# Mutating a nanobody against a bacterial toxin

Target, a bacterial toxin: MEFEFDEKKSDGNKQKHGLNFYEAQILFFDNNALQLKTLTVDEERRYLLIAMLENKHWSLIFTIRELESGEGFTNKIRIISARRSRQKERDLYEKNKTDSTRIG

Starting nanobody, numbered sequentially along its chain: EVQLVESGGGLVQAGGSLRLSCAASGFTVSSYYMGWYRQAPGKQRVVVASIFTDGTTLYANSVKGRFTISRDNAKNTVYLQMNSLKPEDTAVYYCARVDILSPGGISSWGQGTQVTVSS

Folding the sequences together gives this model.
């Protein structure tokens, strides 16, 4: 599995915000998702994913770990939290979507 | 070169079923995240189903329980089985190879296949 997370935090996130970390993984598939660097915590860089799911904006905090494998390096995504986006985050998402052109 | 070719779309009555196919060339489908997306008239293109390299699947809530994403690695093909179709499922359906850690996320699209569900 290329995603990882704490199961208790995932359950808590479902109770508090209505989205567990299994469900939240689909946010990474939003064609218009915005990924931003944020603060480093305990020497791990955290990232903010701003994405839309079913007409709602979600803000998800994650880290990336490079793990050495038999075929070189692989990435694992550790999901830390997911919540409804705040107004500034929604504005960034919508601005980025408007400024982008899809080709393909 | 990477190519994705969708097929299997058509006109179907509400409650009916369709199976979409996405034939891939230039890469191995099991080595990448793959997704089915749809775009209704006047709407943005949105993900409906995804399949991971390890076979894990995810679905949008609007299609969960009705749609199934799968793949046949021998045919290098991804499928979307669509059951209990509703008029709101009417859209052009696209297959995509996805890089979830790149801005914009999608590295390749197919040309799309039209699905029309009549009431």
């Amino acid at each position: 599995m290329e995603f990882e997370f704490d199961e208790k935090k995932s359950d808590g996130n479902k109770q508090k915000h209505g989205l567990n970390f299994y469900e939240a993984q689909i946010l990474f598939f939003d064609n218009n998702a915005l990924q931003l660097k944020t603060l480093t915590v305990d020497e791990e860089r955290r990232y903010l994913l701003i994405a839309m799911l079913e007409n709602k904006h979600w803000s998800l905090i994650f880290t990336i770990r490079e793990l050495e494998s038999g075929e070189g390096f692989t990435n694992k995504i550790r999901i830390i939290s997911a919540r409804r986006s705040r107004q500034k985050e929604r504005d960034l998402y919508e601005k980025n979507k408007t400024d982008s052109t899809r080709i393909g | 070169e990477v190519q994705l070719v969708e097929s299997g779309g058509g006109l179907v009555q509400a409650g009916g079923s369709l199976r979409l196919s996405c034939a891939a060339s230039g890469f191995t489908v099991s080595s990448y995240y793959m997704g089915w997306y749809r775009q209704a008239p006047g709407k943005q293109r949105v993900v409906v189903a995804s399949i991971f390299t390890d076979g894990t699947t995810l679905y949008a809530n609007s299609v969960k329980g009705r749609f199934t994403i799968s793949r046949d690695n021998a045919k290098n093909t991804v499928y979307l089985q669509m059951n209990s179709l509703k008029p709101e499922d009417t859209a052009v359906y696209y297959c995509a190879r996805v890089d979830i850690l790149s801005p914009g996320g999608i590295s390749s699209w197919g040309q799309g296949t039209q699905v029309t569900v009549s009431s």

All structures and binding effects described here were computed rather than measured.

## Candidate 1: L58→I, Y59→F and I100→H

Together, the binder mutations L58→I, Y59→F and I100→H were predicted to destabilize the complex. In CDR3, I100 had packed against target F3, F28, F29 and I77, its backbone hydrogen-bonded to Q35. The nanobody shifted, placing H100 against target L19, L53, E54 and W58 and losing its hydrogen bonds to target E2. Binder I58 met target I26 and F29, while position 59 remained peripheral. No single mutation could be blamed, and the starting design stayed the parent sequence.

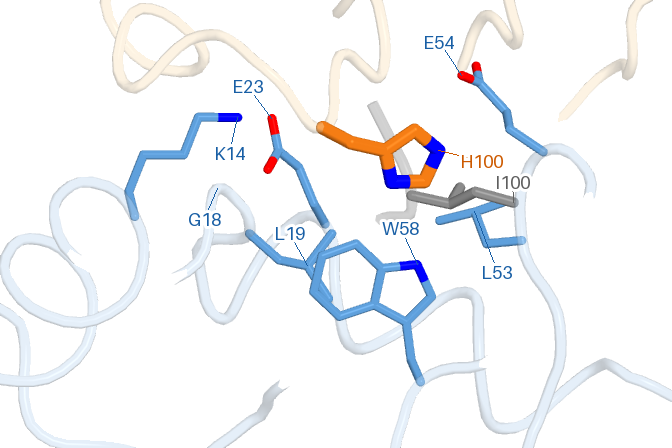
I100→H near target L19, L53, E54 and W58, with the old binder laid onto the new pose (old side chain gray, new orange, target blue). Dashes in these pictures mark polar contacts in a single prediction; the text follows the consensus of the predictions, so the two can differ.

## Candidate 2: L58→I

The L58→I variant was predicted to gain affinity. This CDR2 residue exchanged contact with target Q25 for F29 while keeping I26, so isoleucine's earlier branch may have suited that hydrophobic patch. Binder Y33 switched its hydrogen bond from target E2 to the M1 backbone, and binder T53 lost its bond to E2. This became the parent sequence.

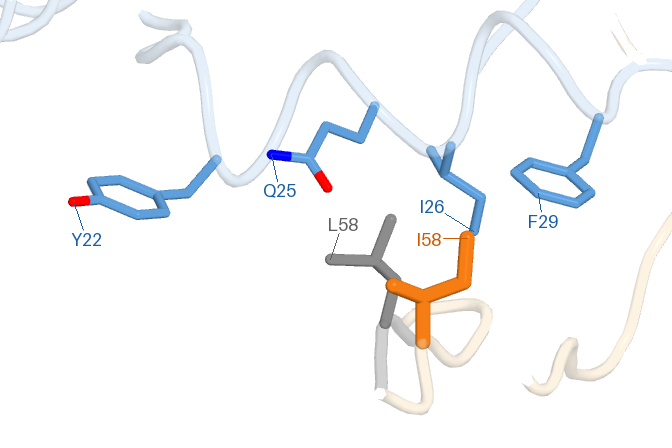
L58→I beside target Y22, Q25, I26 and F29.

## Candidate 3: D54→S

In the model, D54→S appeared to have little effect on binding. Binder D54 had placed a negative charge near target E2, which serine only grazed, and binder I58 gained contact with target Q25. Any repulsion relieved was probably minor. The parent sequence was kept.

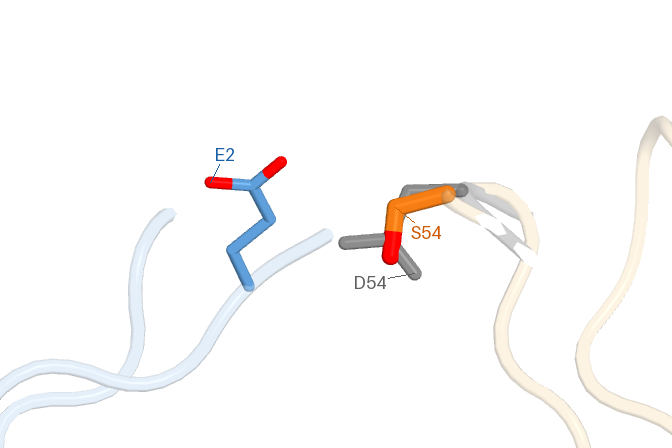
D54→S next to target E2.

## Candidate 4: Y33→F

Y33→F was predicted to be strongly unfavorable for binding. The CDR1 tyrosine had rested against target M1 and F29 and hydrogen-bonded to the M1 backbone. Phenylalanine kept the ring without the hydroxyl, but the variant could not be placed reliably, leaving the cause uncertain. It was set aside.

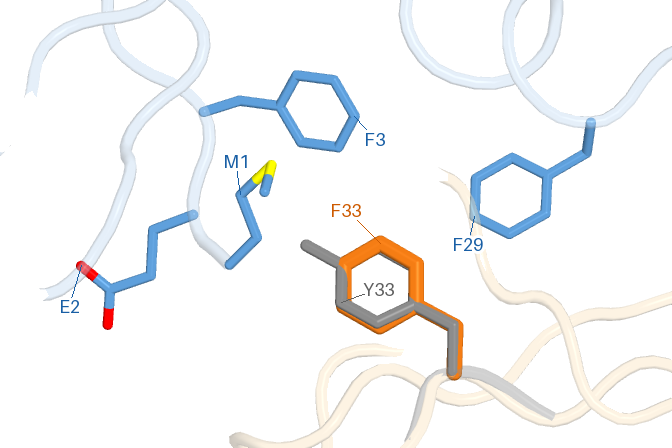
Y33→F laid onto the earlier pose, with target M1, E2, F3 and F29.

## Candidate 5: V98→F

Following V98→F, predicted binding was greatly reduced. Binder V98 had lain against target F29, where a much larger ring may not have fitted, although no dependable structure emerged to confirm crowding. Valine stayed.

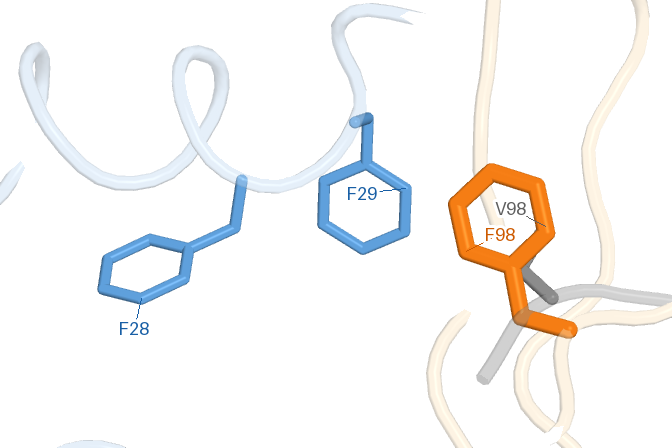
V98→F laid onto the earlier pose, beside target F28 and F29.

## Candidate 6: L101→I

L101→I destabilized the modelled complex. The CDR3 leucine had reached target M1, F62, I64 and I77, of which isoleucine kept only I64. The backbone hydrogen bond to target Q35 also moved from binder residue 100 to 101. Shape seemed to matter beyond hydrophobicity, and leucine was retained.

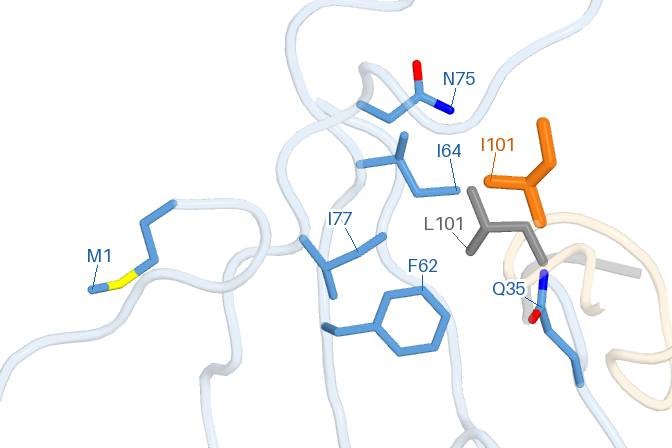
L101→I among target M1, Q35, F62, I64 and I77.

## Candidate 7: Y33→D

The Y33→D variant was expected to lose considerable affinity. A short, charged side chain probably could not replace the ring's packing against target M1 and F29, though the binding geometry was unresolved. The parent sequence stood.

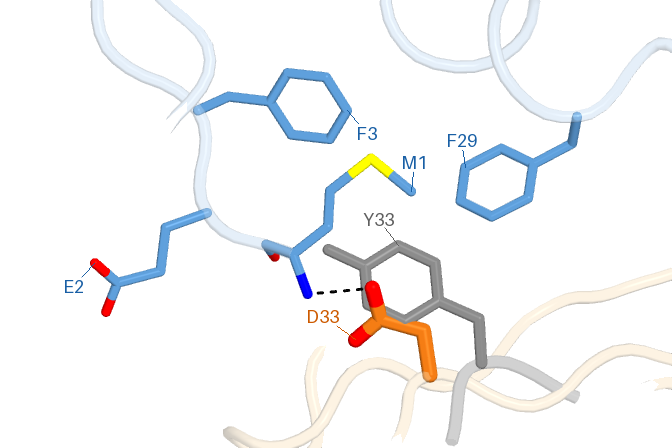
Y33→D with target M1, E2, F3 and F29.

## Candidate 8: L101→R

L101→R appeared to impair binding in the model. Arginine left leucine's hydrophobic patch and merely brushed target Q35 and N75, while binder I100 lost its backbone bond to Q35. A charged tip presumably suited that patch poorly, and the mutation was dropped.

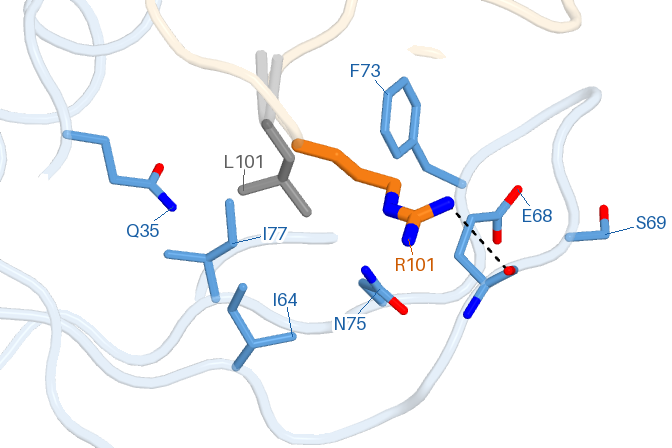
L101→R near target Q35, I64, N75 and I77.

## Candidate 9: Y33→D, D54→Y and G104→D

Combining Y33→D, D54→Y and G104→D was computed to be highly unfavorable. Binder D54 had sat near target E2, and binder G104 had skimmed target D30, N31 and A33, but the new contacts could not be determined. Losing the ring at binder position 33 may have been enough, given candidate 7. None was kept.

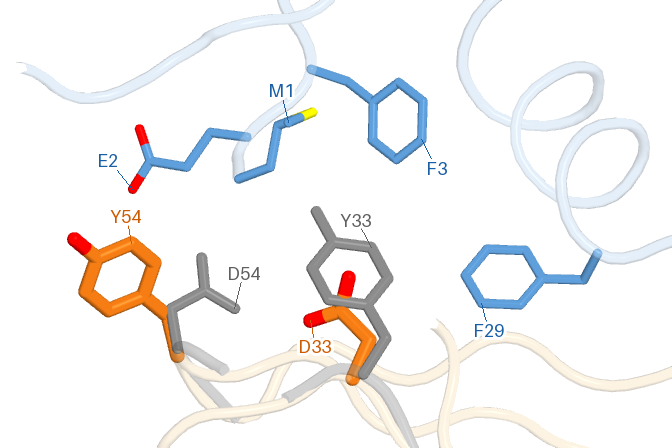
Y33→D and D54→Y laid onto the earlier pose, with target M1, E2, F3 and F29.

## Candidate 10: I106→V

Following I106→V, predicted binding was enhanced. The CDR3 isoleucine had packed against target N31, which the smaller valine hardly reached, so the contacts did not explain the gain. I106→V joined L58→I in the parent sequence.

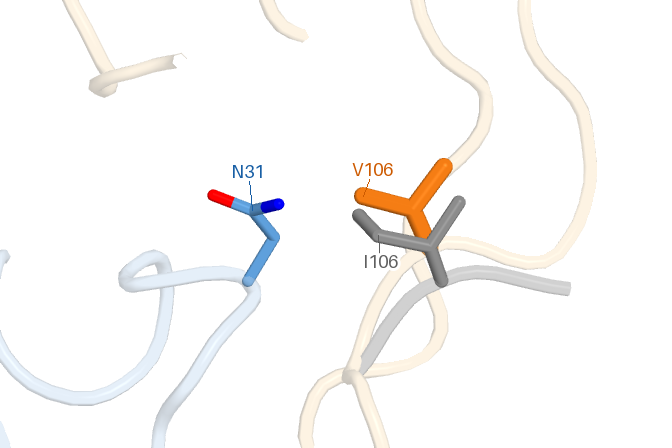
I106→V beside target N31.

## Candidate 11: Y33→F, F52→Y and D54→S

Y33→F, F52→Y and D54→S together stabilized the modelled complex. Binder F33 lost the hydrogen bond to target M1 but still lay against M1, F3 and F29. In CDR2, Y52 preserved the ring contacts with target F3 and F29 and added a hydrogen bond to Q25, while binder S54 only grazed target E2. Binder I58 traded target F29 for Q25, and binder N61 lost its packing against target E54.

Alone, Y33→F had fared very poorly and D54→S had been neutral, so context mattered. The new hydrogen bond plausibly helped, but F52→Y was never tested separately. All three entered the parent sequence.

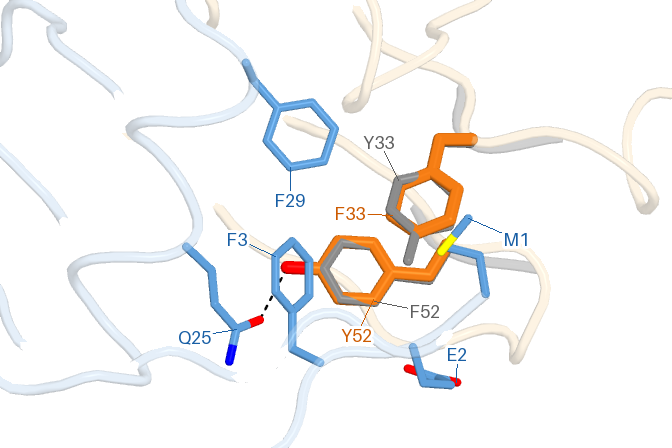
Y33→F and F52→Y with target M1, E2, F3, Q25 and F29.

## Candidate 12: P103→M

The P103→M variant was predicted to keep roughly the affinity of the parent sequence. Proline had skimmed target A33, and methionine made similarly faint contact with L34 and Q35, suggesting little to grip there. Binder T53 regained a hydrogen bond to target E2 without evident benefit. Proline stayed.

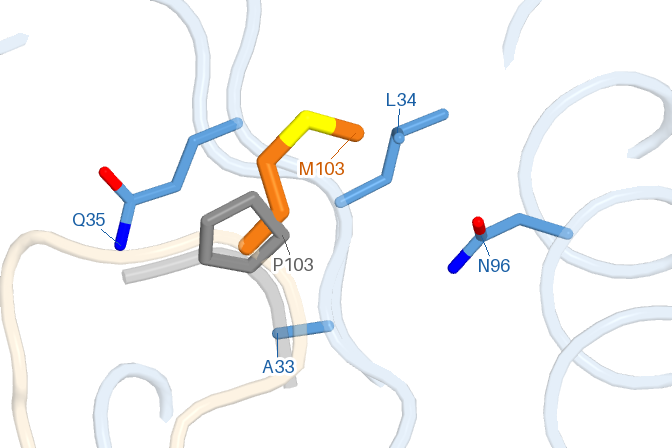
P103→M near target A33, L34, Q35 and N96.

## Candidate 13: I58→Y

I58→Y appeared to impair modelled binding severely. Tyrosine kept contact with target Q25 but exchanged I26 for Y22. The bulky ring probably could not settle against I26 as a compact aliphatic group had, and isoleucine was retained.

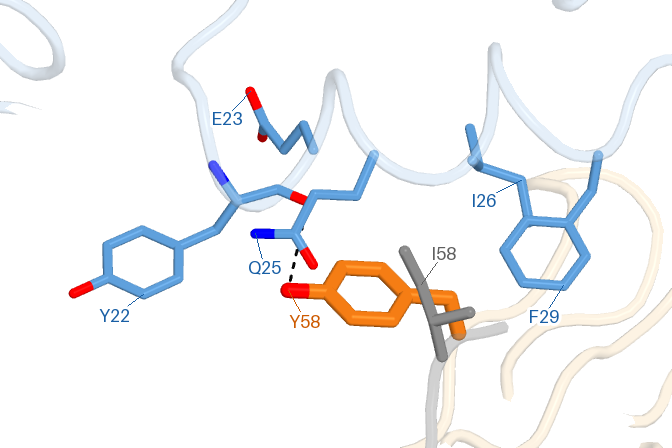
I58→Y beside target Y22, Q25, I26 and F29.

## Candidate 14: Y52→N, T57→P and I58→L

The combination of Y52→N, T57→P and I58→L was predicted to be very unfavorable. Binder N52 lost tyrosine's packing against target F3 and F29 and its bond to Q25. Binder L58 touched target F29 instead of I26, and binder position 57 made no lasting contact before or after. The missing ring was a plausible cause, though proline might also have strained CDR2. The parent sequence was unchanged.

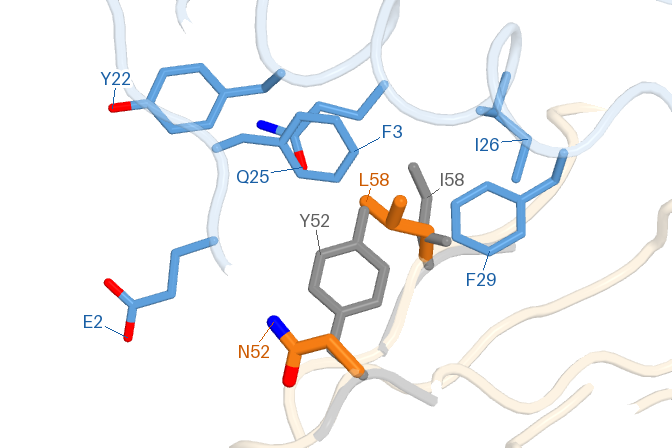
I58→L and Y52→N with target F3, Q25, I26 and F29.

## Candidate 15: Y52→F, I58→L and I100→P

Following Y52→F, I58→L and I100→P, computed binding was sharply reduced. Binder F52 could not hydrogen-bond to target Q25, although binder L58 still met target Q25 and I26. Binder P100 kept target F28, I77 and the backbone bond to Q35, but lost F3 and F29 while gaining M1. Thinner packing and the two reversions may all have contributed. None was carried forward.

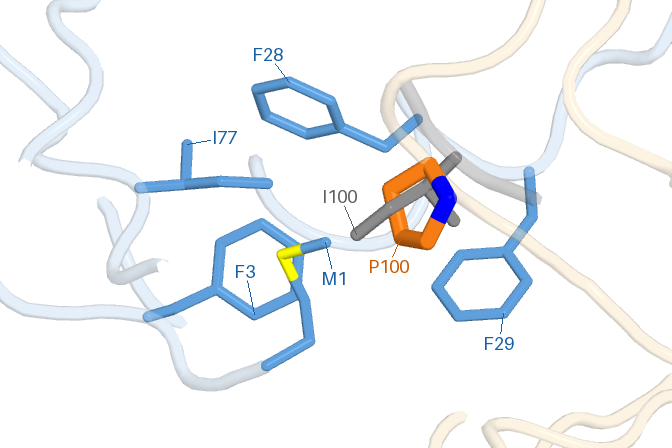
I100→P among target M1, F3, F28, F29 and I77.

## Candidate 16: F33→P

F33→P was predicted to destabilize the complex greatly. Phenylalanine had spanned target M1, F3 and F29, whereas proline reached only F29. Binder Y52 shifted its hydrogen bond to the backbone of target Q25, and binder N61 and S62 gained backbone bonds to target E54. These apparently could not offset the lost aromatic packing, and F33 stayed.

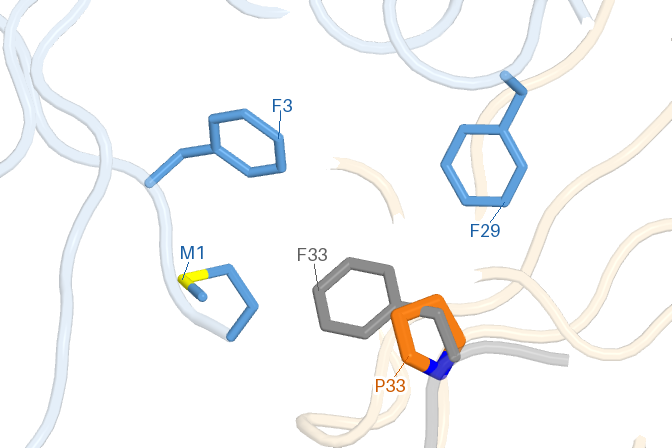
F33→P beside target M1, F3 and F29.

## The resulting design

Candidate 11 was the best overall, carrying Y33→F, F52→Y, D54→S, L58→I and I106→V. It was predicted to bind far better than the starting nanobody, with a confidently modelled interface.

Final sequence: EVQLVESGGGLVQAGGSLRLSCAASGFTVSSYFMGWYRQAPGKQRVVVASIYTSGTTIYANSVKGRFTISRDNAKNTVYLQMNSLKPEDTAVYYCARVDILSPGGVSSWGQGTQVTVSS

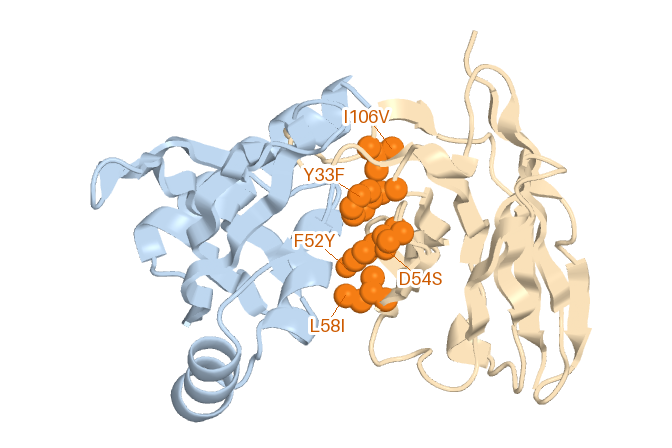
The whole final complex, with the target pale blue, the binder pale orange and side chains that differ from the start as orange spheres.

## What this target wants from a binder

The predictions favored covering the target's hydrophobic surface around F3, I26, F28 and F29, extending to M1, I64 and I77. On the binder, this meant aromatic rings at 33 and 52, small valine at 98, isoleucine at 58 and 100, and leucine at 101. Valine was preferred at 106 for unclear reasons. Hydrogen bonds ran from binder Y52 to target Q25 and from the binder's I100 backbone to target Q35. The nanobody's framework residues Y37 and V47 also met target F29 but were never varied.

The predictions disfavored aspartate or proline at binder position 33, bulky rings at 58 or 98, and arginine or even isoleucine at 101. Phenylalanine at 33 was favored only alongside other mutations, while single changes at the peripheral positions 54 and 103 made little difference. At the center of this interface, the models favored a close match in shape over added hydrophobic bulk.